Side-chain replacements in a nanobody modelled against a bacterial kinase

The target was a serine/threonine protein kinase from Caballeronia calidae, possibly a single domain of it: MYSMGIYFLEILLEPIPGDGWTGAARFSRRDDYKRHADVPKAVFPSHIVRPTKGSAEAAIADWARGLVETSADVVEASLRLAGEA

The starting binder was a nanobody, numbered here sequentially along its chain: QVQLVESGGGSVQAGGSLRLSCAASGQTSSIKALGWFRQAPGKEREGVAALRTSDGKTYYADSVKGRFTVSLDNAKNTVYLQMNSLKPEDTALYYCAATLQELPYYLISVFYAYWGQGTQVTVSA

All structures and outcomes below came from computed predictions, and none was measured in an experiment.

The first variant replaced S with R at position 109, in the binder's CDR3 loop. The serine had hydrogen-bonded through both backbone and side chain to E14, on a target strand. The replacement was expected to weaken binding greatly, and the parent sequence, the best design so far, was kept. No reliable complex emerged. Although arginine can pair with glutamate, it was probably too long for a position held so close to the strand.

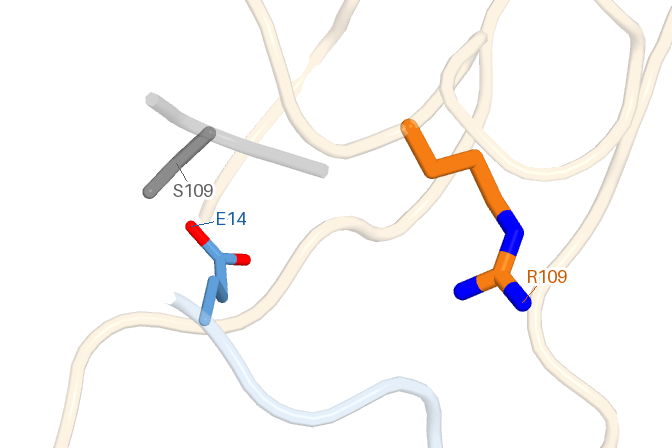
S to R at position 109 beside target E14, with the variant overlaid on the earlier pose, the old side chain gray, the new one orange and target residues blue. In every panel, a dashed line is a polar contact in that particular model; a bond that most other predictions lack is treated as absent in the text.

The next variant combined I to Q at position 108 with V to W at position 110. The isoleucine had rested against target E14, I16 and T22, while the valine touched L12 and E14 and made a backbone hydrogen bond to E14. The binding prediction was a large loss, and the pair was dropped. The binder could not be placed with confidence. Either the polar glutamine or the bulky tryptophan could have spoiled the fit along the strand.

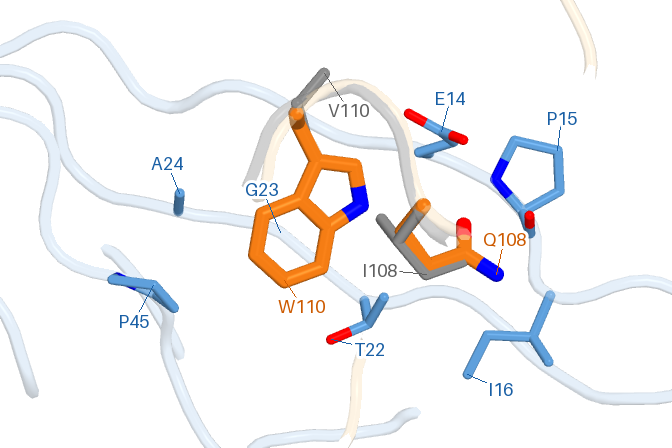
I to Q at position 108 and V to W at position 110, overlaid on the earlier pose near target E14, I16 and T22.

I to Y at position 108 was then paired with F to L at position 111. Beside the isoleucine's contacts with target E14, I16 and T22, the phenylalanine had covered T22, G23, A24 and P45. With these replacements included, the binder was predicted to fall far below the parent sequence, which stayed. Its position on the target was uncertain. Tyrosine may have crowded one site, or leucine underfilled the other.

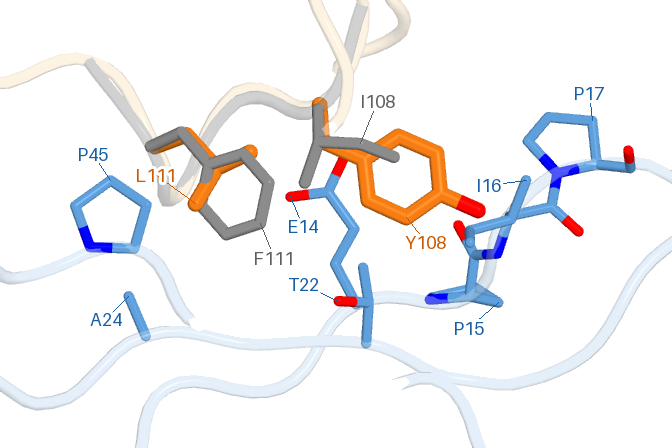
I to Y at position 108 and F to L at position 111, overlaid on the earlier pose near target I16, T22, A24 and P45.

Another variant replaced Y with R at position 105, where the CDR3 tyrosine had lain against target I16 and V49. Against the parent sequence, it won on predicted affinity and became the new parent. Arginine still touched I16 but left V49, and the binder's F111 lost contact with T22. These contacts did not explain the gain, although they illustrated how arginine's hydrocarbon stem can lie against a nonpolar side chain.

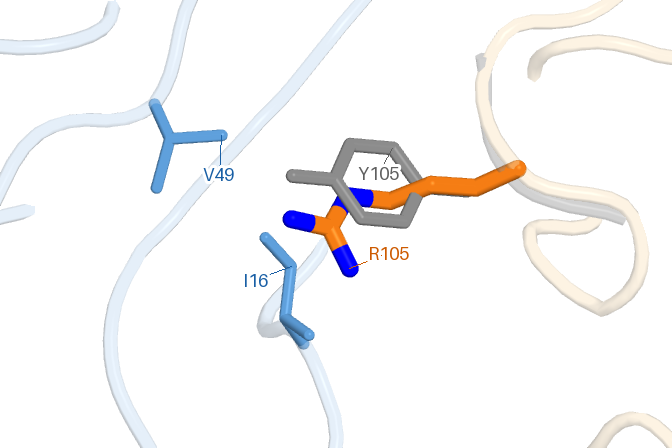
Y to R at position 105, with target I16 and V49.

P to K at position 104 came together with S to N at position 109. The proline had touched H47 in a target loop, and the serine had hydrogen-bonded to E14. Once both were introduced, the modelled interaction weakened sharply, and the parent was retained. No dependable arrangement was found. Asparagine, like arginine before it, may have been too large at position 109, though this pair alone could not establish that.

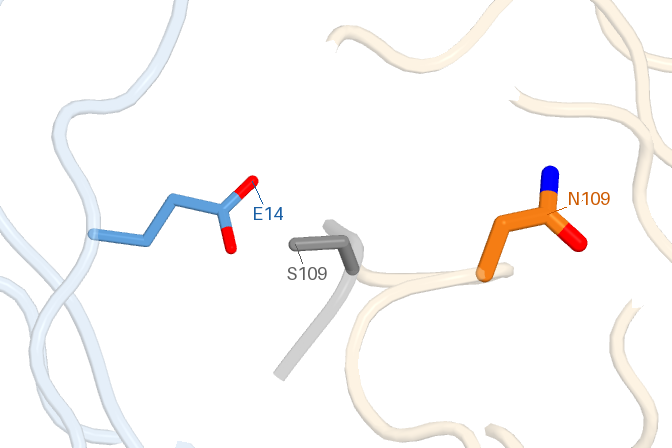
S to N at position 109, overlaid on the earlier pose beside target E14.

P to K at position 104 was also combined with L to V at position 103. The proline and leucine had contacted target H47 and P45, respectively. Edited this way, the binder was predicted to bind more strongly, and both replacements were carried forward. The new residues kept the same partners. Elsewhere, binder Q27 gained contact with L81 and a hydrogen bond to E84, and binder V110 reached G23, while binder Q101 lost its hydrogen bond to the V43 backbone. The pair may have let the nanobody settle differently, but neither replacement could be credited alone. Lysine's acceptance here cast more suspicion on asparagine in the preceding variant.

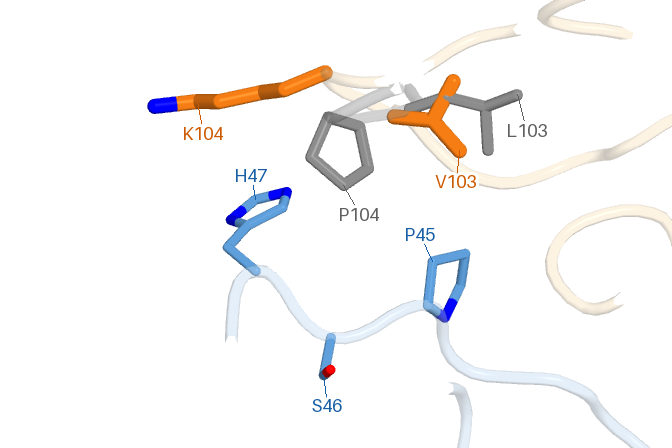
L to V at position 103 and P to K at position 104, with target P45, S46 and H47.

The following variant replaced Q with E at position 27, in CDR1, and R with G at position 105. The glutamine had touched target L81 and hydrogen-bonded to E84. In the current parent, the arginine touched I16 and formed a salt bridge with D19. The expectation was much weaker binding, so neither replacement was kept. Glutamate put a negative charge near E84, glycine made no lasting target contact, and the binder's framework residue Q1 lost A85. Charge repulsion and the missing side chain could both have contributed.

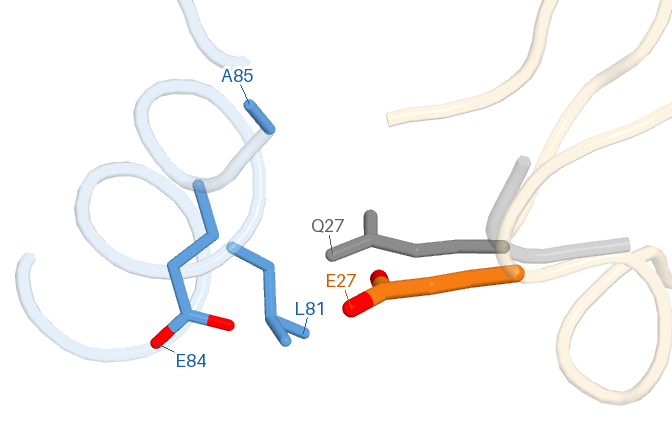
Q to E at position 27, with target L81, E84 and A85.

K to Y at position 104 was tested with A to F at position 113. The lysine had lain against target H47 and the alanine against V43. The computed verdict on binding was a heavy loss, leaving the parent in place. The model gave no trustworthy complex. Both replacements introduced rigid rings, and either might have obstructed the approach of CDR3, particularly where only a methyl group had stood.

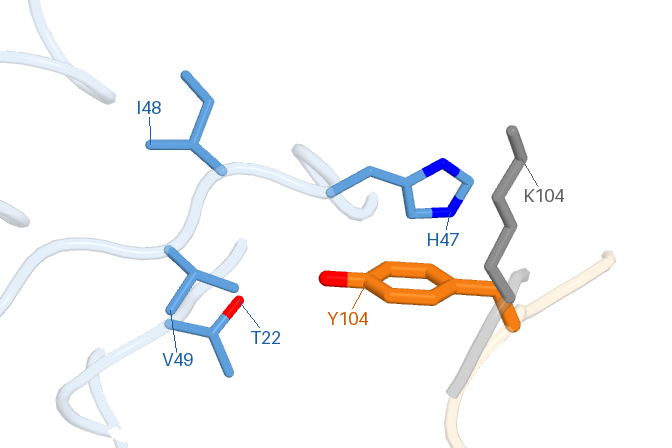
K to Y at position 104, with target T22, H47, I48 and V49.

Next came L to E at position 100 and E to I at position 102. The leucine had only grazed L81 on a target helix, and the glutamate had only brushed P45 and H47. While it carried this pair, the binder was expected to perform far worse than the parent, which was retained. Isoleucine reached L81, but the new glutamate found no stable partner. Binder Q1 lost its hydrogen bond to the A82 backbone and its contacts with E84 and A85. A charge near the nonpolar L81, or a shift caused by the isoleucine, may have loosened this end of the interface.

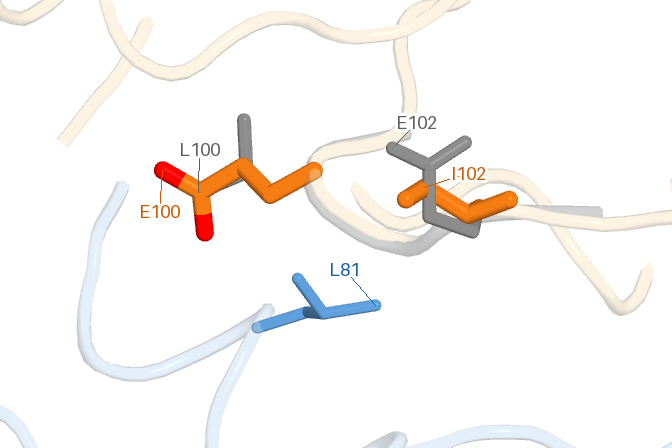
L to E at position 100 and E to I at position 102 near target L81, with the old binder overlaid on the new pose.

A single replacement, R to K at position 105, altered the residue that touched target I16 and paired with D19. Compared with the parent sequence, this variant lost by a wide margin on predicted affinity and was discarded. Lysine maintained the I16 contact but not the salt bridge, and binder Q27 lost contact with L81. Positive charge alone was apparently insufficient, perhaps because lysine lacks the reach and broad, flat end group of arginine.

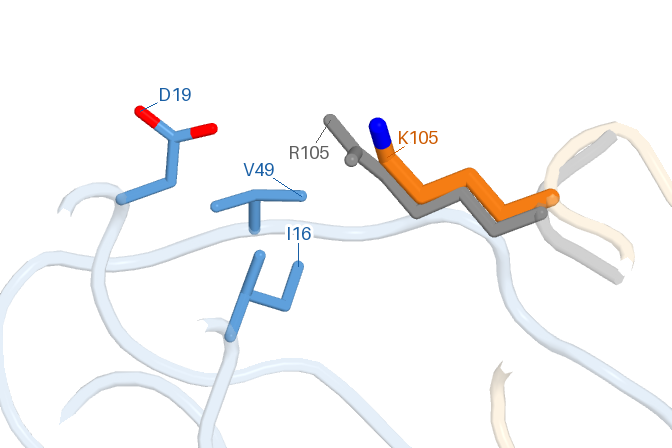
R to K at position 105, with target I16, D19 and V49.

F to Q at position 111 was likewise made alone. The phenylalanine had covered target G23, A24 and P45. After its replacement, the predicted interaction became far weaker, and the parent stood. The binder no longer had a well-defined placement. Glycine, alanine and proline offer a low, largely nonpolar surface, which an aromatic ring probably covered much better than a flexible polar amide could.

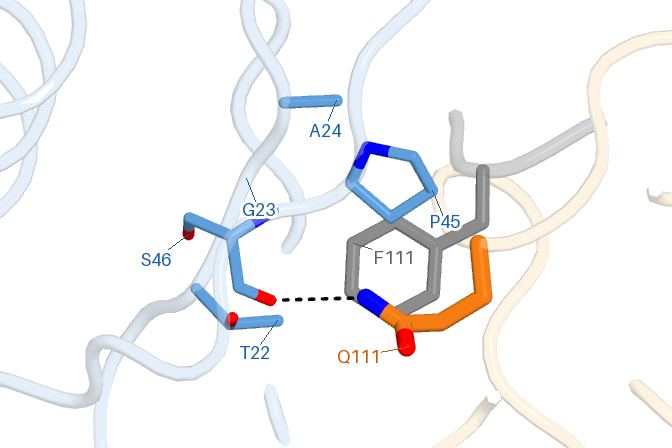
F to Q at position 111, with target G23, A24, P45 and their neighbors.

L to F at position 100 was then joined by V to A at position 110. The leucine had been in marginal contact with target L81, whereas the valine touched L12, E14 and G23 and bonded to E14 through its backbone. So edited, the binder was predicted to bind about as strongly as before, and the parent was kept. Phenylalanine made no persistent contact, and binder Q1 lost A85. Alanine retained L12 and the backbone hydrogen bond, suggesting that this bond mattered more than the valine's full bulk, unless the replacements offset each other.

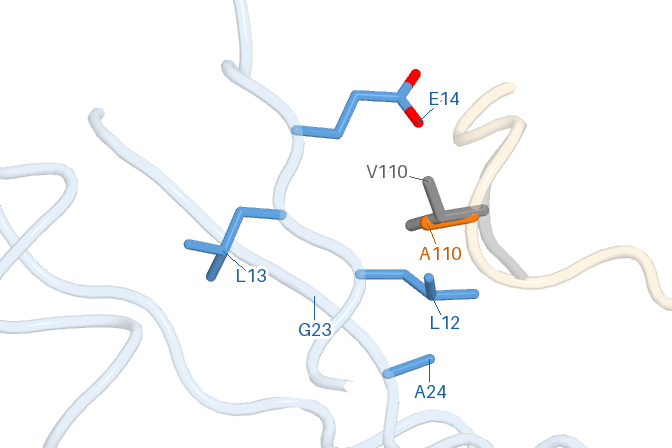
V to A at position 110, with target L12, E14, G23 and their neighbors.

L to F at position 100 appeared again, now with S to A at position 109. The leucine had just reached target L81, and the serine had bonded to E14 through side chain and backbone. The forecast was stronger binding, and this variant became the parent sequence. Phenylalanine now rested against L81, and alanine preserved the backbone bond to E14, although binder Q1 lost A85. The serine hydroxyl was therefore dispensable in this setting, consistent with small size mattering most at position 109. The added nonpolar contact may have helped, but neither replacement was tested alone.

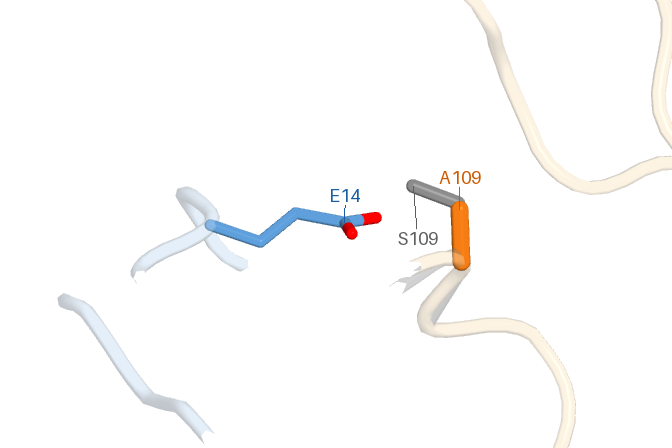
S to A at position 109, beside target E14.

Another pair was L to Q at position 107 and F to I at position 111. The leucine had made only glancing contact with target E14, while the phenylalanine covered G23, A24 and P45. The predicted effect on binding was a large loss, and the pair was set aside. No convincing complex formed in the model. Isoleucine is nonpolar but probably could not reproduce the flat ring, though the glutamine may also have disturbed the loop.

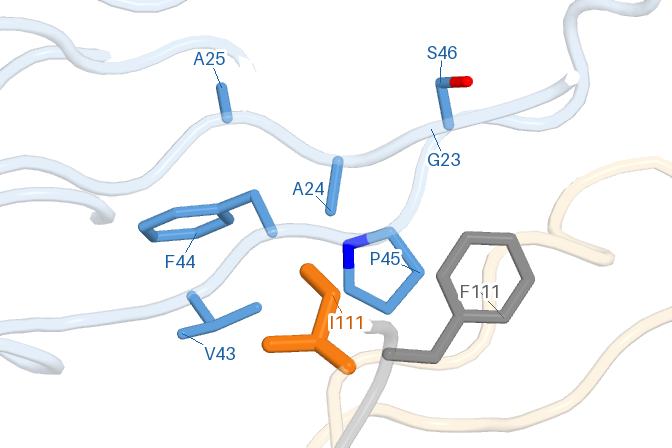
F to I at position 111, overlaid on the earlier pose near target G23, A24, V43 and P45.

E to T at position 102 accompanied R to W at position 105. The glutamate had skimmed target P45, and the arginine touched I16, with no salt bridge evident in this parent. With both included, the binder was expected to track the parent closely, and they were not adopted. Threonine lightly touched P45 and H47, while tryptophan lay against H47 and V49 instead of I16. Binder K104 gained a backbone hydrogen bond to H47 and binder F111 also reached H47, but binder Q101 lost F44. The new contacts seemed to balance the old, suggesting that position 105 did not strictly need a charge.

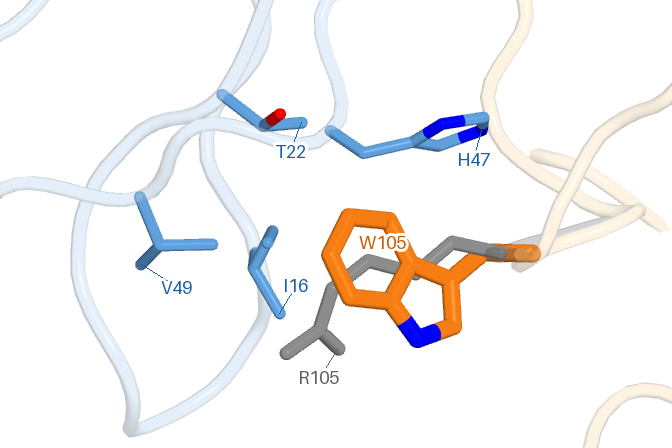
R to W at position 105, with target I16, T22, H47 and V49.

V to P at position 110 was made with F to P at position 111. The valine had touched target L12, E14 and G23 and made a backbone bond to E14, and the phenylalanine had covered G23, A24 and P45. Set against the parent, the variant trailed far behind in computed affinity and was rejected. Its placement was unreliable. Proline cannot donate a backbone hydrogen bond, so adjacent prolines probably disrupted pairing with the strand as well as removing the aromatic ring.

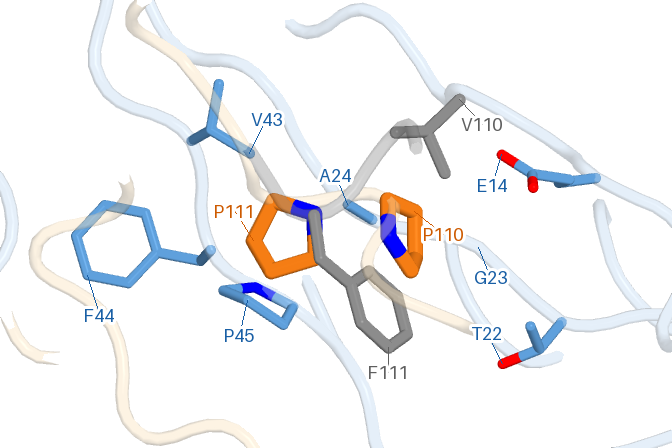
V to P at position 110 and F to P at position 111, overlaid on the earlier pose near target E14, G23, A24 and P45.

R to M at position 105 was combined with F to V at position 111. The arginine had contacted target I16, and the phenylalanine G23, A24 and P45. Once these were in place, the modelled interaction weakened greatly, and the parent was unchanged. The model could not settle on a credible complex. Valine was probably too short to span the ring's site, and methionine's share of the loss remained unknown.

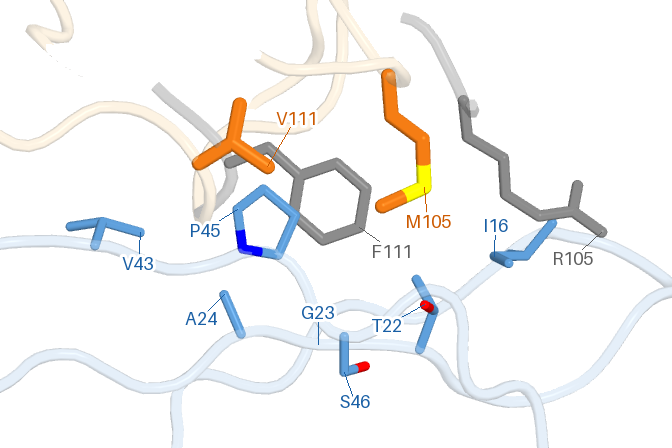
R to M at position 105 and F to V at position 111, with target I16, G23, A24 and P45.

V to T at position 103 was paired with F to L at position 111. Both original residues had touched target P45, and the phenylalanine also lay over G23 and A24. The edited binder was predicted to bind much less strongly, so the parent was kept. Again the complex was poorly defined. Threonine would bring a hydroxyl to a nonpolar contact, but the shortfall of both leucine-bearing variants also pointed to loss of the ring.

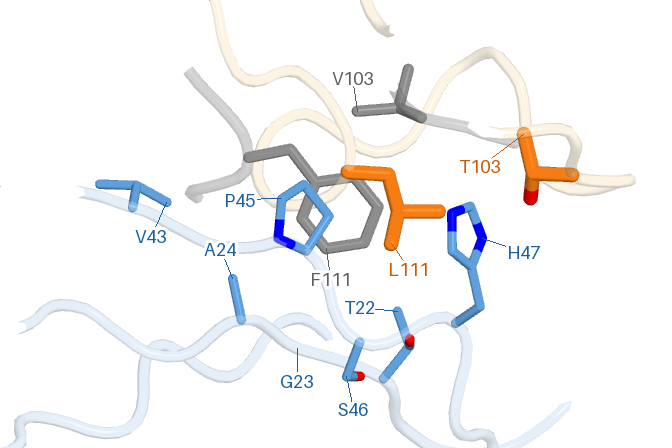
V to T at position 103 and F to L at position 111, with target G23, A24, P45 and H47.

The best design overall carried F100, V103, K104, R105 and A109. It was predicted to bind far better than the starting nanobody, with a confidently modelled interface, and its sequence was: QVQLVESGGGSVQAGGSLRLSCAASGQTSSIKALGWFRQAPGKEREGVAALRTSDGKTYYADSVKGRFTVSLDNAKNTVYLQMNSLKPEDTALYYCAATFQEVKRYLIAVFYAYWGQGTQVTVSA

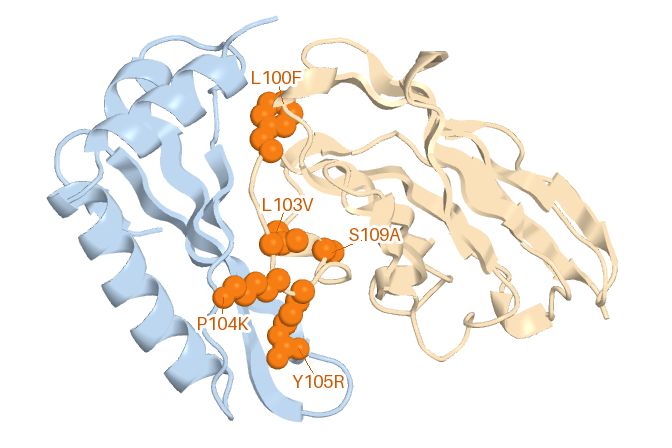
The final complex, with the target pale blue, the binder pale orange and the side chains that differ from the start as orange spheres.

For this target, the predictions favored a CDR3 held against the strand at E14 by backbone hydrogen bonds from binder positions 109 and 110. Small residues suited both, serine or alanine at 109 and valine or possibly alanine at 110. Phenylalanine at 111, covering target G23, A24 and P45, was the most consistent preference, since every variant without it fared far worse, although only glutamine was tested alone. The favored design also kept binder I108 against E14 and T22, V103 against P45, K104 against H47 and A113 against V43. Position 105 did best with arginine beside I16, and tryptophan was tolerated in one pairing.

Around the target helix, the predictions favored nonpolar binder F100 against L81 and neutral polar groups nearby, with binder Q101 bonding to S78, Q27 to E84, and Q1 to the backbone of L81, A82 and E84. They argued most directly against arginine at 109, lysine at 105 and glutamine at 111. On the less certain evidence of paired replacements, they also discouraged acidic residues near target L81 and E84, added bulk at binder positions 108 to 110 and 113, and proline in the segment that paired with the target strand.